# Substitutions in a minibinder against an IS200-like transposase domain

The target is a transposase IS200-like domain-containing protein from the Terrabacteria group.

Target sequence: MKYNPDIHHRHSIRLNNYDYSQSGAYFITLCTYQKEYLFGEIINDKMKLNLLGNTVECNWQKLTHYYSYLQLDNFVIMPNHLHGILVLTDQKYNIKRKGIPEIIRGFKTFSARQINRIRQSPNVPVWQRNYYEHIIRNESDLNRIREYIVNNPKNWLQDPDHK

Starting binder, a 65-residue minibinder: QNEANENTISLPEAMMYIDDEAGGDKALAEQVIADMEKIIEAHGEYLDFEEFEKDLAELLAKYRQ

Modelled complex:
């Protein structure tokens, strides 16, 4: 009996017909292509960002400049992935405002362009095509995810994305 | 009208590229953003990325004179 990734990953796959532009908190995980360690290393349980990692951090933080209804909660950049909480507020809500999928598309595409400029490697993939997304349901869920993010560097050796 | 896909760009996305190409020149970025907004709105919120790159180059040349 073959493993069915759609069934096994149902909670990690974006919901069909959900309006991801709605007000709310969204937990996002982006992984590098082939889980390559692009962004730095963990030293003494702390993430030490390299130049590419600093580029990613800067671009993540700048998202609020381009989407006025977006706020950032906790995030962490790991050697081969990023975890972050994106909060879409009620400010300027309308059915046509850009939602999580477009915000992430813009971030991935632009950060990849800058990374490839720095490493002089045009057209080399930076990010995996898919990403993990979880709609945060309540404050208890939010605080659990915040703690997971804060503790991510300490738990790196146990991380599923550690090679 | 254009739709969101891997070959299109919206105004917020375009602003990232415009700011980068303007190299910290806020006045240049504001002029280019204002014109680009009109172009993207004329195409229904999304512009083909190849056309965006062409329009961006033309607008930068226009305002750098």
């Amino acid at each position: 009996m073959k493993y069915n990734p759609d069934i096994h990953h149902r909670h990690s796959i974006r919901l069909n017909n959900y309006d991801y532009s709605q007000s709310g908190a969204y937990f996002i995980t982006l992984c590098t292509y082939q889980k390559e360690y692009l962004f730095g290393e963990i030293i003494n349980d702390k993430m030490k960002l390299n130049l590419l990692g600093n580029t990613v951090e800067c671009n993540w933080q700048k998202l609020t400049h381009y989407y006025s209804y977006l706020q950032l909660d906790n995030f962490v950049i790991m050697p081969n992935h990023l975890h972050g909480i994106l909060v879409l507020t009620d400010q300027k809500y309308n059915i046509k405002r850009k939602g999580i999928p477009e915000i992430i598309r813009g971030f991935k595409t632009f950060s990849a362009r800058q990374i490839n400029r720095i490493r002089q490697s045009p057209n080399v993939p930076v990010w995996q095509r898919n990403y993990y997304e979880h709609i945060i349901r309540n404050e208890s869920d939010l605080n659990r995810i915040r703690e997971y993010i804060v503790n991510n560097p300490k738990n790196w050796l146990q991380d599923p994305d550690h090679k | 009208q254009n739709e969101a896909n891997e070959n299109t760009i919206s105004l917020p996305e375009a602003m990232m590229y415009i700011d980068d190409e303007a190299g910290g020149d806020k006045a240049l970025a504001e002029q280019v953003i204002a014109d680009m907004e009109k172009i993207i709105e004329a195409h229904g919120e999304y512009l083909d990325f190849e056309e965006f790159e062409k329009d961006l180059a033309e607008l930068l040349a226009k305002y750098r004179q």

The target's site includes helical residues Y66, Y67's neighbour L63, E102, R105, G106, F110, R113, Q114 and R117, with Y67 itself, K98 and R129 in loops. All structures here are computed, and every binding outcome is a prediction drawn from a modelled interface, not a measurement.

Substitutions are always in the binder. Each variant is made from, and compared with, the baseline: the best design so far.

## P12T and E45K

Binder P12, in helix 1, rests against target Y66 and Y67, while loop residue E45 forms a salt bridge with target K98. How would P12T with E45K change modelled engagement?

Prediction: It weakens engagement greatly. T12 keeps both tyrosine contacts, but K45 finds no lasting partner, and binder M16 leaves target G106. Charge reversal near K98 may contribute, though neither substitution is isolated.

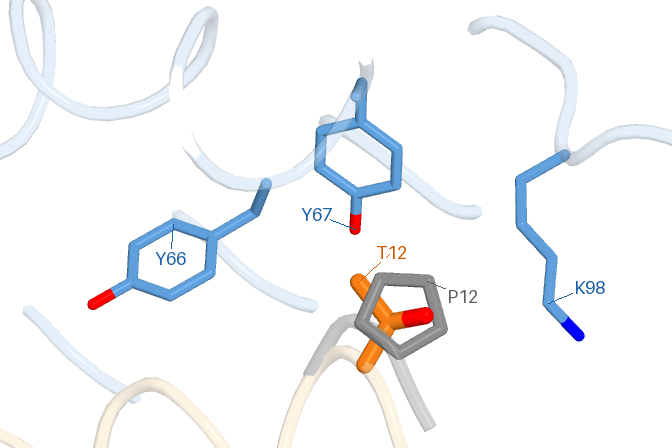
P12T with target Y66, Y67 and K98, showing the old side chain in gray, the new in orange and target residues in blue. Each close-up shows one of several predicted models, with close polar atoms joined by dashes; the description keeps to bonds found in a majority of the models.

## M15Q and M16F

In helix 1, M15 lies against target Y66, and M16 against Y66, Y67, G106 and F110. Is the M15Q/M16F variant expected to bind worse than the baseline?

Prediction: Yes, far worse, with no reliable placement on the target. Flexible, nonpolar methionines plausibly fit this aromatic patch better than a polar amide and a rigid ring.

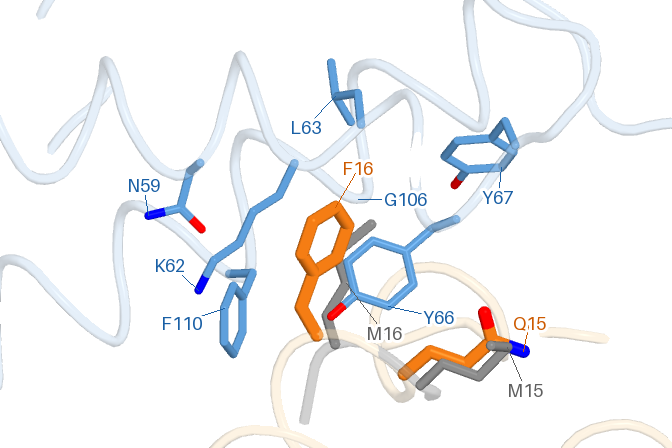
M15Q and M16F with target Y66, Y67, G106 and F110.

## E13A and E21R

Helix 1's E13 forms a salt bridge with target R105 and packs and hydrogen-bonds at G106, but lies near negatively charged E102. E21 pairs with target R113. Does E13A/E21R lose or gain predicted affinity?

Prediction: Neither, to any notable degree, so the baseline stays. A13 only grazes target Y67 and G106, and R21 has no stable contact. Binder E53 now pairs with R113, which may compensate.

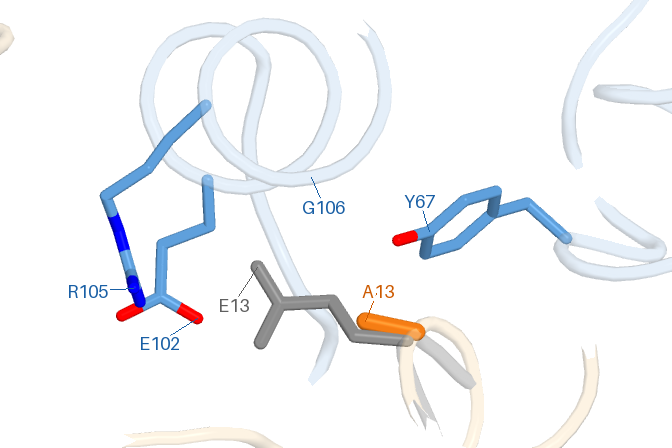
E13A with target Y67, E102, R105 and G106.

## E13R and E21Q

The same glutamates, partners of target R105 and R113, now become arginine and glutamine. What does E13R/E21Q do to the modelled interaction?

Prediction: It loosens the interaction severely, leaving the binding position uncertain. Since both glutamates could be replaced before, the likelier problem is a bulky positive side chain beside R105.

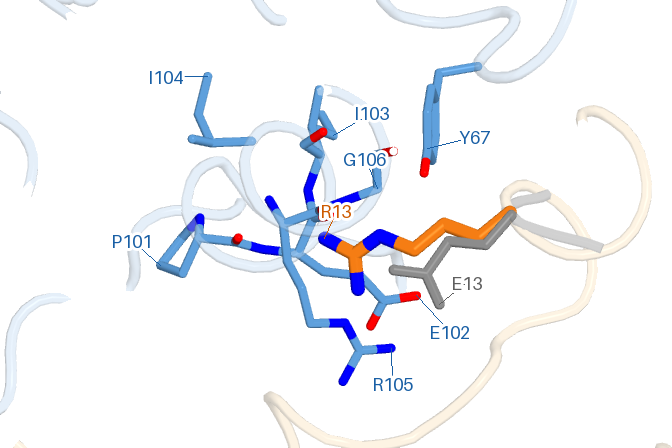
E13R, laid onto the earlier design's pose, with target E102, R105 and G106.

## I9L and D19N

Loop residue I9 brushes target R105, and D19 in helix 1 hydrogen-bonds to target Y66. What's the verdict on I9L/D19N?

Prediction: Unfavourable, with much weaker binding and no dependable docking. Asparagine may accept the tyrosine's hydrogen bond less well than aspartate, but the contacts hardly explain so large an effect.

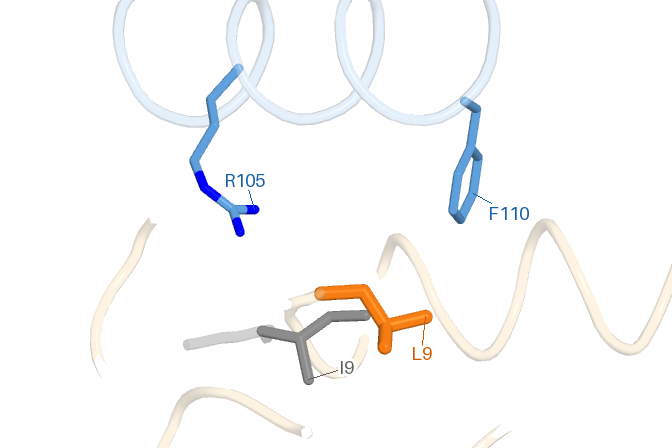
I9L with target R105 and F110.

## S10D and Y17L

S10, in the loop before helix 1, hydrogen-bonds to target E102. Helical Y17 lies against target F110 and R113. How would S10D/Y17L change modelled engagement?

Prediction: It weakens engagement sharply, and no convincing complex forms. Aspartate cannot ordinarily donate serine's hydrogen bond, and leucine lacks a flat aromatic face, so either could be responsible.

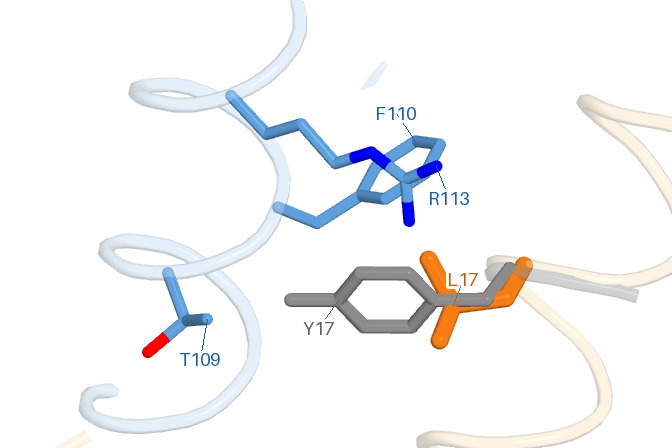
Y17L with target T109, F110 and R113.

## N2A and A57P

Neither N2, in the opening loop, nor A57, in helix 3, touches the target consistently. Is the N2A/A57P variant expected to bind worse than the baseline?

Prediction: No, it binds better and becomes the baseline. Both new residues stay off the target, while binder D19 now packs against target Y66. The contacts leave the gain largely unexplained, especially as proline usually disturbs helices.

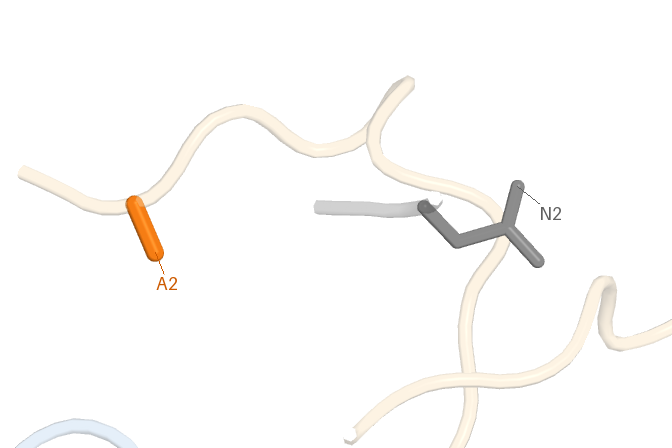
N2A, with the old binder laid onto the new pose and no target residue close enough to draw.

## E6D and M16Q

Loop residue E6 lightly touches target R105, while M16 sits among target Y66, Y67, G106 and F110. Does E6D/M16Q lose or gain predicted affinity?

Prediction: It loses a great deal, and its placement becomes unreliable. Glutamine is close to methionine in size, but its amide probably suits this nonpolar patch poorly. E6D may also contribute.

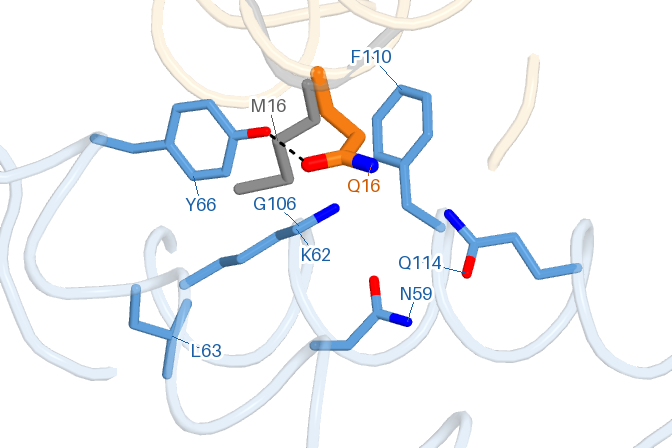
M16Q with target L63, Y66, G106 and F110.

## S10G and M15R

Binder S10 donates a hydrogen bond to target E102, and M15 leans on target Y66. What does S10G/M15R do to the modelled interaction?

Prediction: It loosens the interaction drastically, with no settled binding position. Glycine removes the hydroxyl and may make the loop floppier, while arginine brings charge to a nonpolar contact.

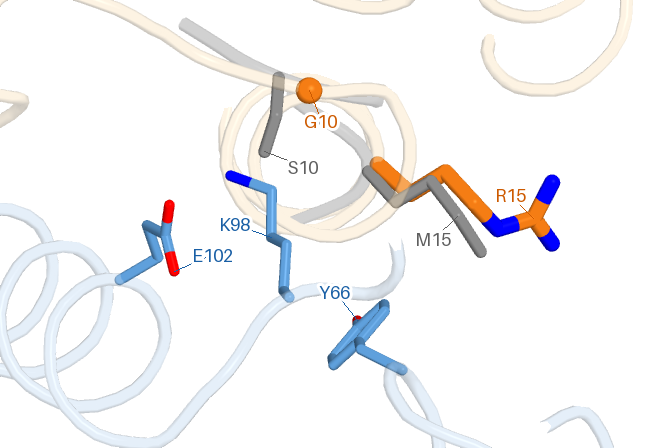
S10G and M15R with target Y66, K98 and E102.

## A4S and E13M

Loop residue A4 just reaches target R129, and E13 bonds with target R105 and G106. What's the verdict on A4S/E13M?

Prediction: Unfavourable, with weaker binding. S4 hydrogen-bonds to target E102, and M13 packs against R105, G106 and T109, but binder Y46 loses its hold on E102. Because alanine was tolerated at 13, that rearrangement may matter more than the missing salt bridge.

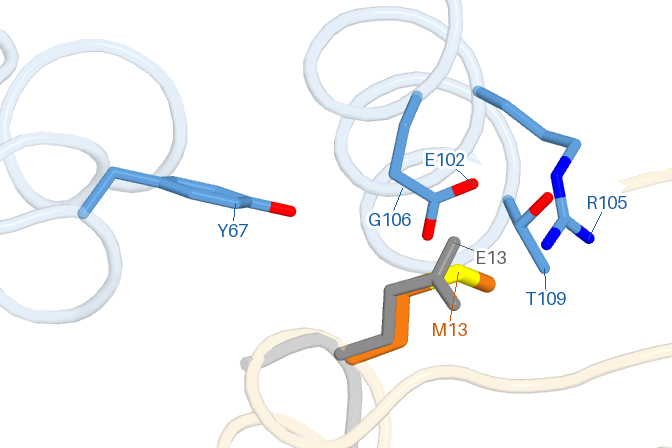
E13M with target E102, R105, G106 and T109.

## N5G and I33T

In the current baseline, neither loop residue N5 nor helix 2's I33 has a lasting target contact. How would N5G/I33T change modelled engagement?

Prediction: It strengthens engagement, and both substitutions join N2A and A57P in the baseline. G5 skims target R105, and T33 stays off the target. Binder T8 gains a hydrogen bond to R105, and E13 packs against target E102. Glycine may help the loop settle, although I33T's share is unknown.

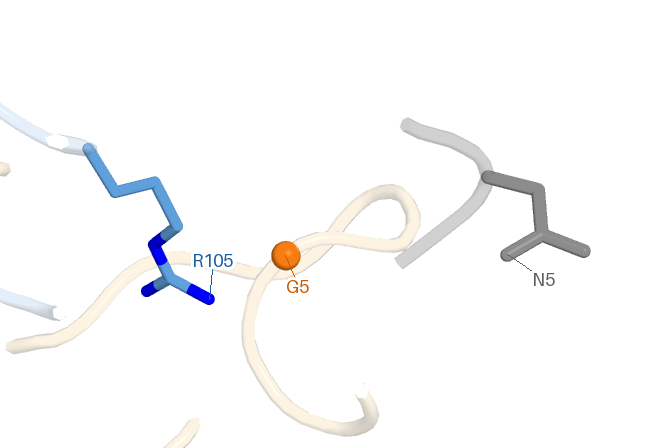
N5G near target R105, with the old binder laid onto the new pose.

## M16Y and E53D

M16 now packs against target Y66, G106 and F110, while E53 in helix 3 has no regular partner. Is the M16Y/E53D variant expected to bind worse than the baseline?

Prediction: Yes, much worse. Y16 keeps Y66 and F110 and hydrogen-bonds to the backbone of target N59, but loses G106. D53 remains unengaged. As with phenylalanine, a ring probably fits this space less well than methionine.

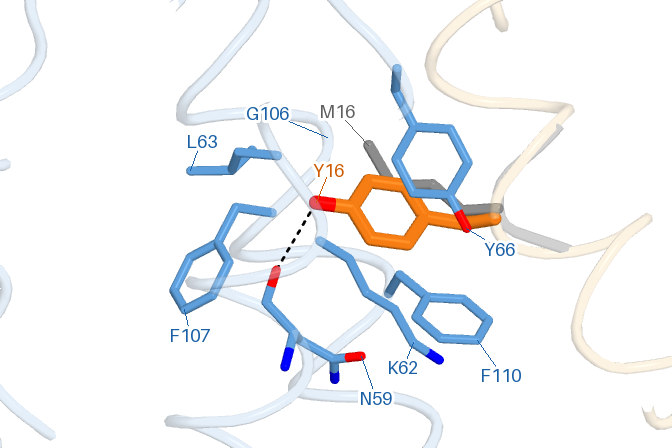
M16Y with target N59, Y66, G106 and F110.

## D19V and Y46D

Binder D19 packs against and hydrogen-bonds to target Y66, and loop residue Y46 does the same with target E102. Does D19V/Y46D lose or gain predicted affinity?

Prediction: It loses heavily, and no trustworthy arrangement emerges. Valine's side chain cannot hydrogen-bond, and aspartate at 46 would probably repel E102.

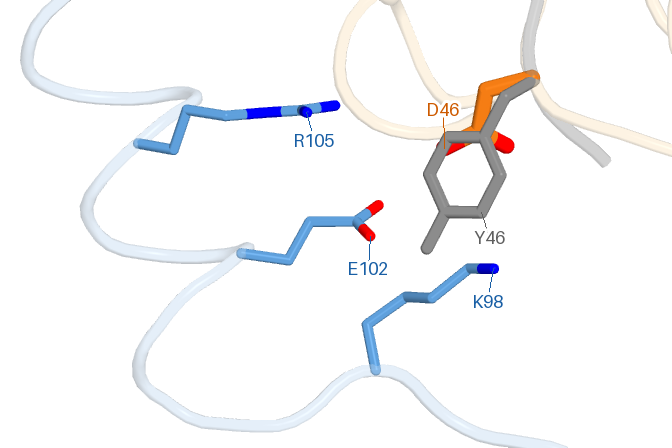
Y46D, laid onto the earlier design's pose, with target K98, E102 and R105.

## I9F and S10Y

In the loop before helix 1, I9 makes glancing contact with target R105, and S10 bonds to target E102. What does I9F/S10Y do to the modelled interaction?

Prediction: It loosens the interaction greatly, leaving the docking in doubt. Tyrosine retains a hydroxyl but holds it much farther from the backbone, and the adjacent rings may crowd the loop.

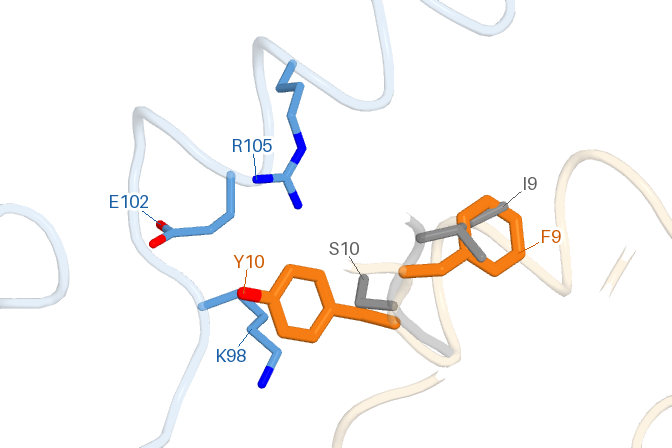
I9F and S10Y with target K98, E102 and R105.

## D20G and E45N

Helix 1's D20 packs against target F110, hydrogen-bonds to Q114 and forms a salt bridge with R117. E45 pairs with target K98. What's the verdict on D20G/E45N?

Prediction: Strongly unfavourable, with far weaker binding and no credible placement. Losing both negative charges is a likely cause, and glycine may also destabilise the helix.

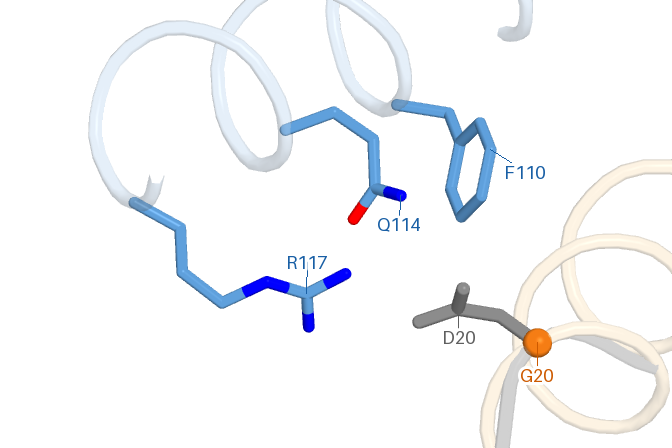
D20G, laid onto the earlier design's pose, with target F110, Q114 and R117.

## E45Y and Y46W

These loop neighbours hold target K98 and E102, respectively. How would E45Y/Y46W change modelled engagement?

Prediction: It weakens engagement. Y45 makes no persistent contact, W46 lies against target K96 and K98, and the binder shifts. Binder T8 trades a hydrogen bond with target R105 for one with K98, while E13 and D20 lose theirs to target G106 and Q114. The new packing apparently cannot replace the original polar contacts.

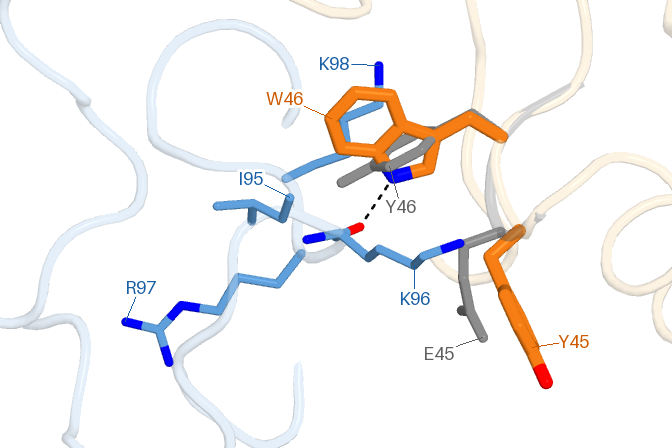
E45Y and Y46W with target K96 and K98, the old binder laid onto the new pose.

## S10E and D20H

Binder S10 bonds to target E102, and D20 engages target F110, Q114 and R117. Is the S10E/D20H variant expected to bind worse than the baseline?

Prediction: Yes, far worse, and where it sits is unclear. Glutamate lacks the hydroxyl that suits E102, and histidine lacks the negative charge that suits R117, so both are plausible causes.

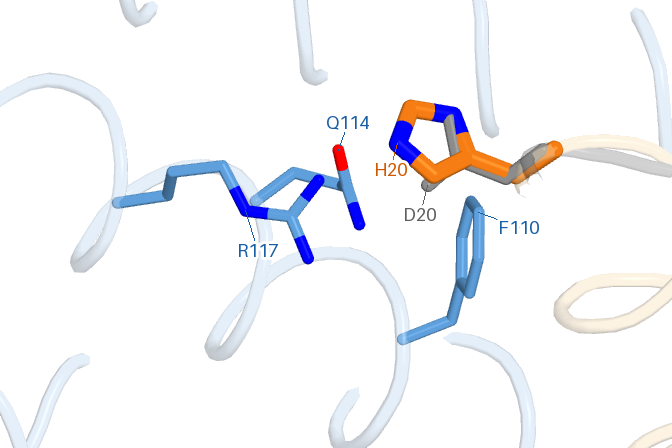
D20H with target F110, Q114 and R117.

## S10D and M15L

S10's partner is again target E102, and M15 rests on target Y66. Does S10D/M15L lose or gain predicted affinity?

Prediction: It loses by a wide margin. L15 keeps the Y66 contact, and D10 forms a salt bridge with target K98 instead of bonding to E102. Binder T8 loses its hydrogen bonds to target R105, suggesting that the new bridge comes at the cost of the loop's fit.

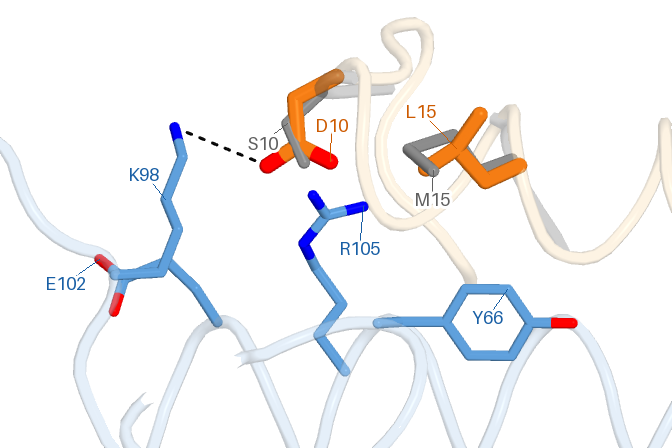
S10D and M15L with target Y66, K98, E102 and R105.

## What this target wants from a binder

The best design carries N2A, N5G, I33T and A57P. It is predicted to bind far better than the start, with a confidently modelled interface.

Final binder: QAEAGENTISLPEAMMYIDDEAGGDKALAEQVTADMEKIIEAHGEYLDFEEFEKDLPELLAKYRQ

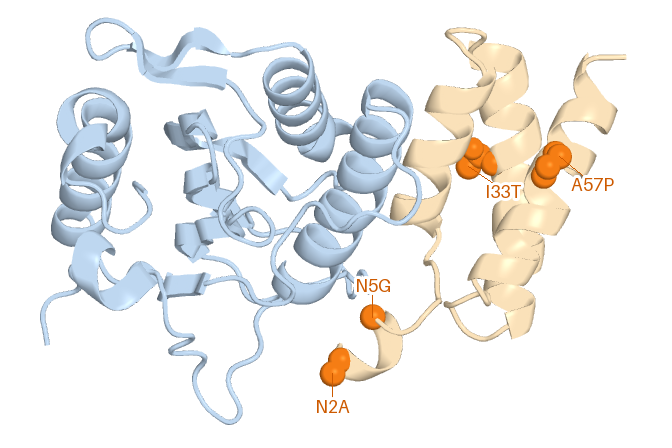
The whole final complex, with the target pale blue, the binder pale orange and side chains that differ from the start as orange spheres.

Substitutions always came in pairs, so preferences at single positions are inferences. Both predicted gains came from positions without steady target contacts, leaving the main interface side chains intact.

In helix 1, the predictions favor nonpolar packing: P12 against target Y67, M15 against Y66, and flexible M16 against Y66, G106 and F110. The binder's aromatic Y17 covers target F110 and R113. Beside these, they favor aspartate at 19 for target Y66 and at 20 for target Q114 and R117.

In the loops, they favor hydroxyls: small S10 and aromatic Y46 for target E102, and T8 for target R105. Acidic E45 pairs with target K98, and in the final model E6 pairs with target R129. Binder E13 pairs with R105 but appears less essential, since E13A with E21R leaves predicted binding about the same.

The predictions argue against rings or an amide at 16, replacing serine at 10, long side chains such as arginine or methionine at 13, and removing the acids at 19, 20 or 45. They also discourage gaining a new contact at the expense of the existing bonds to target E102 and R105.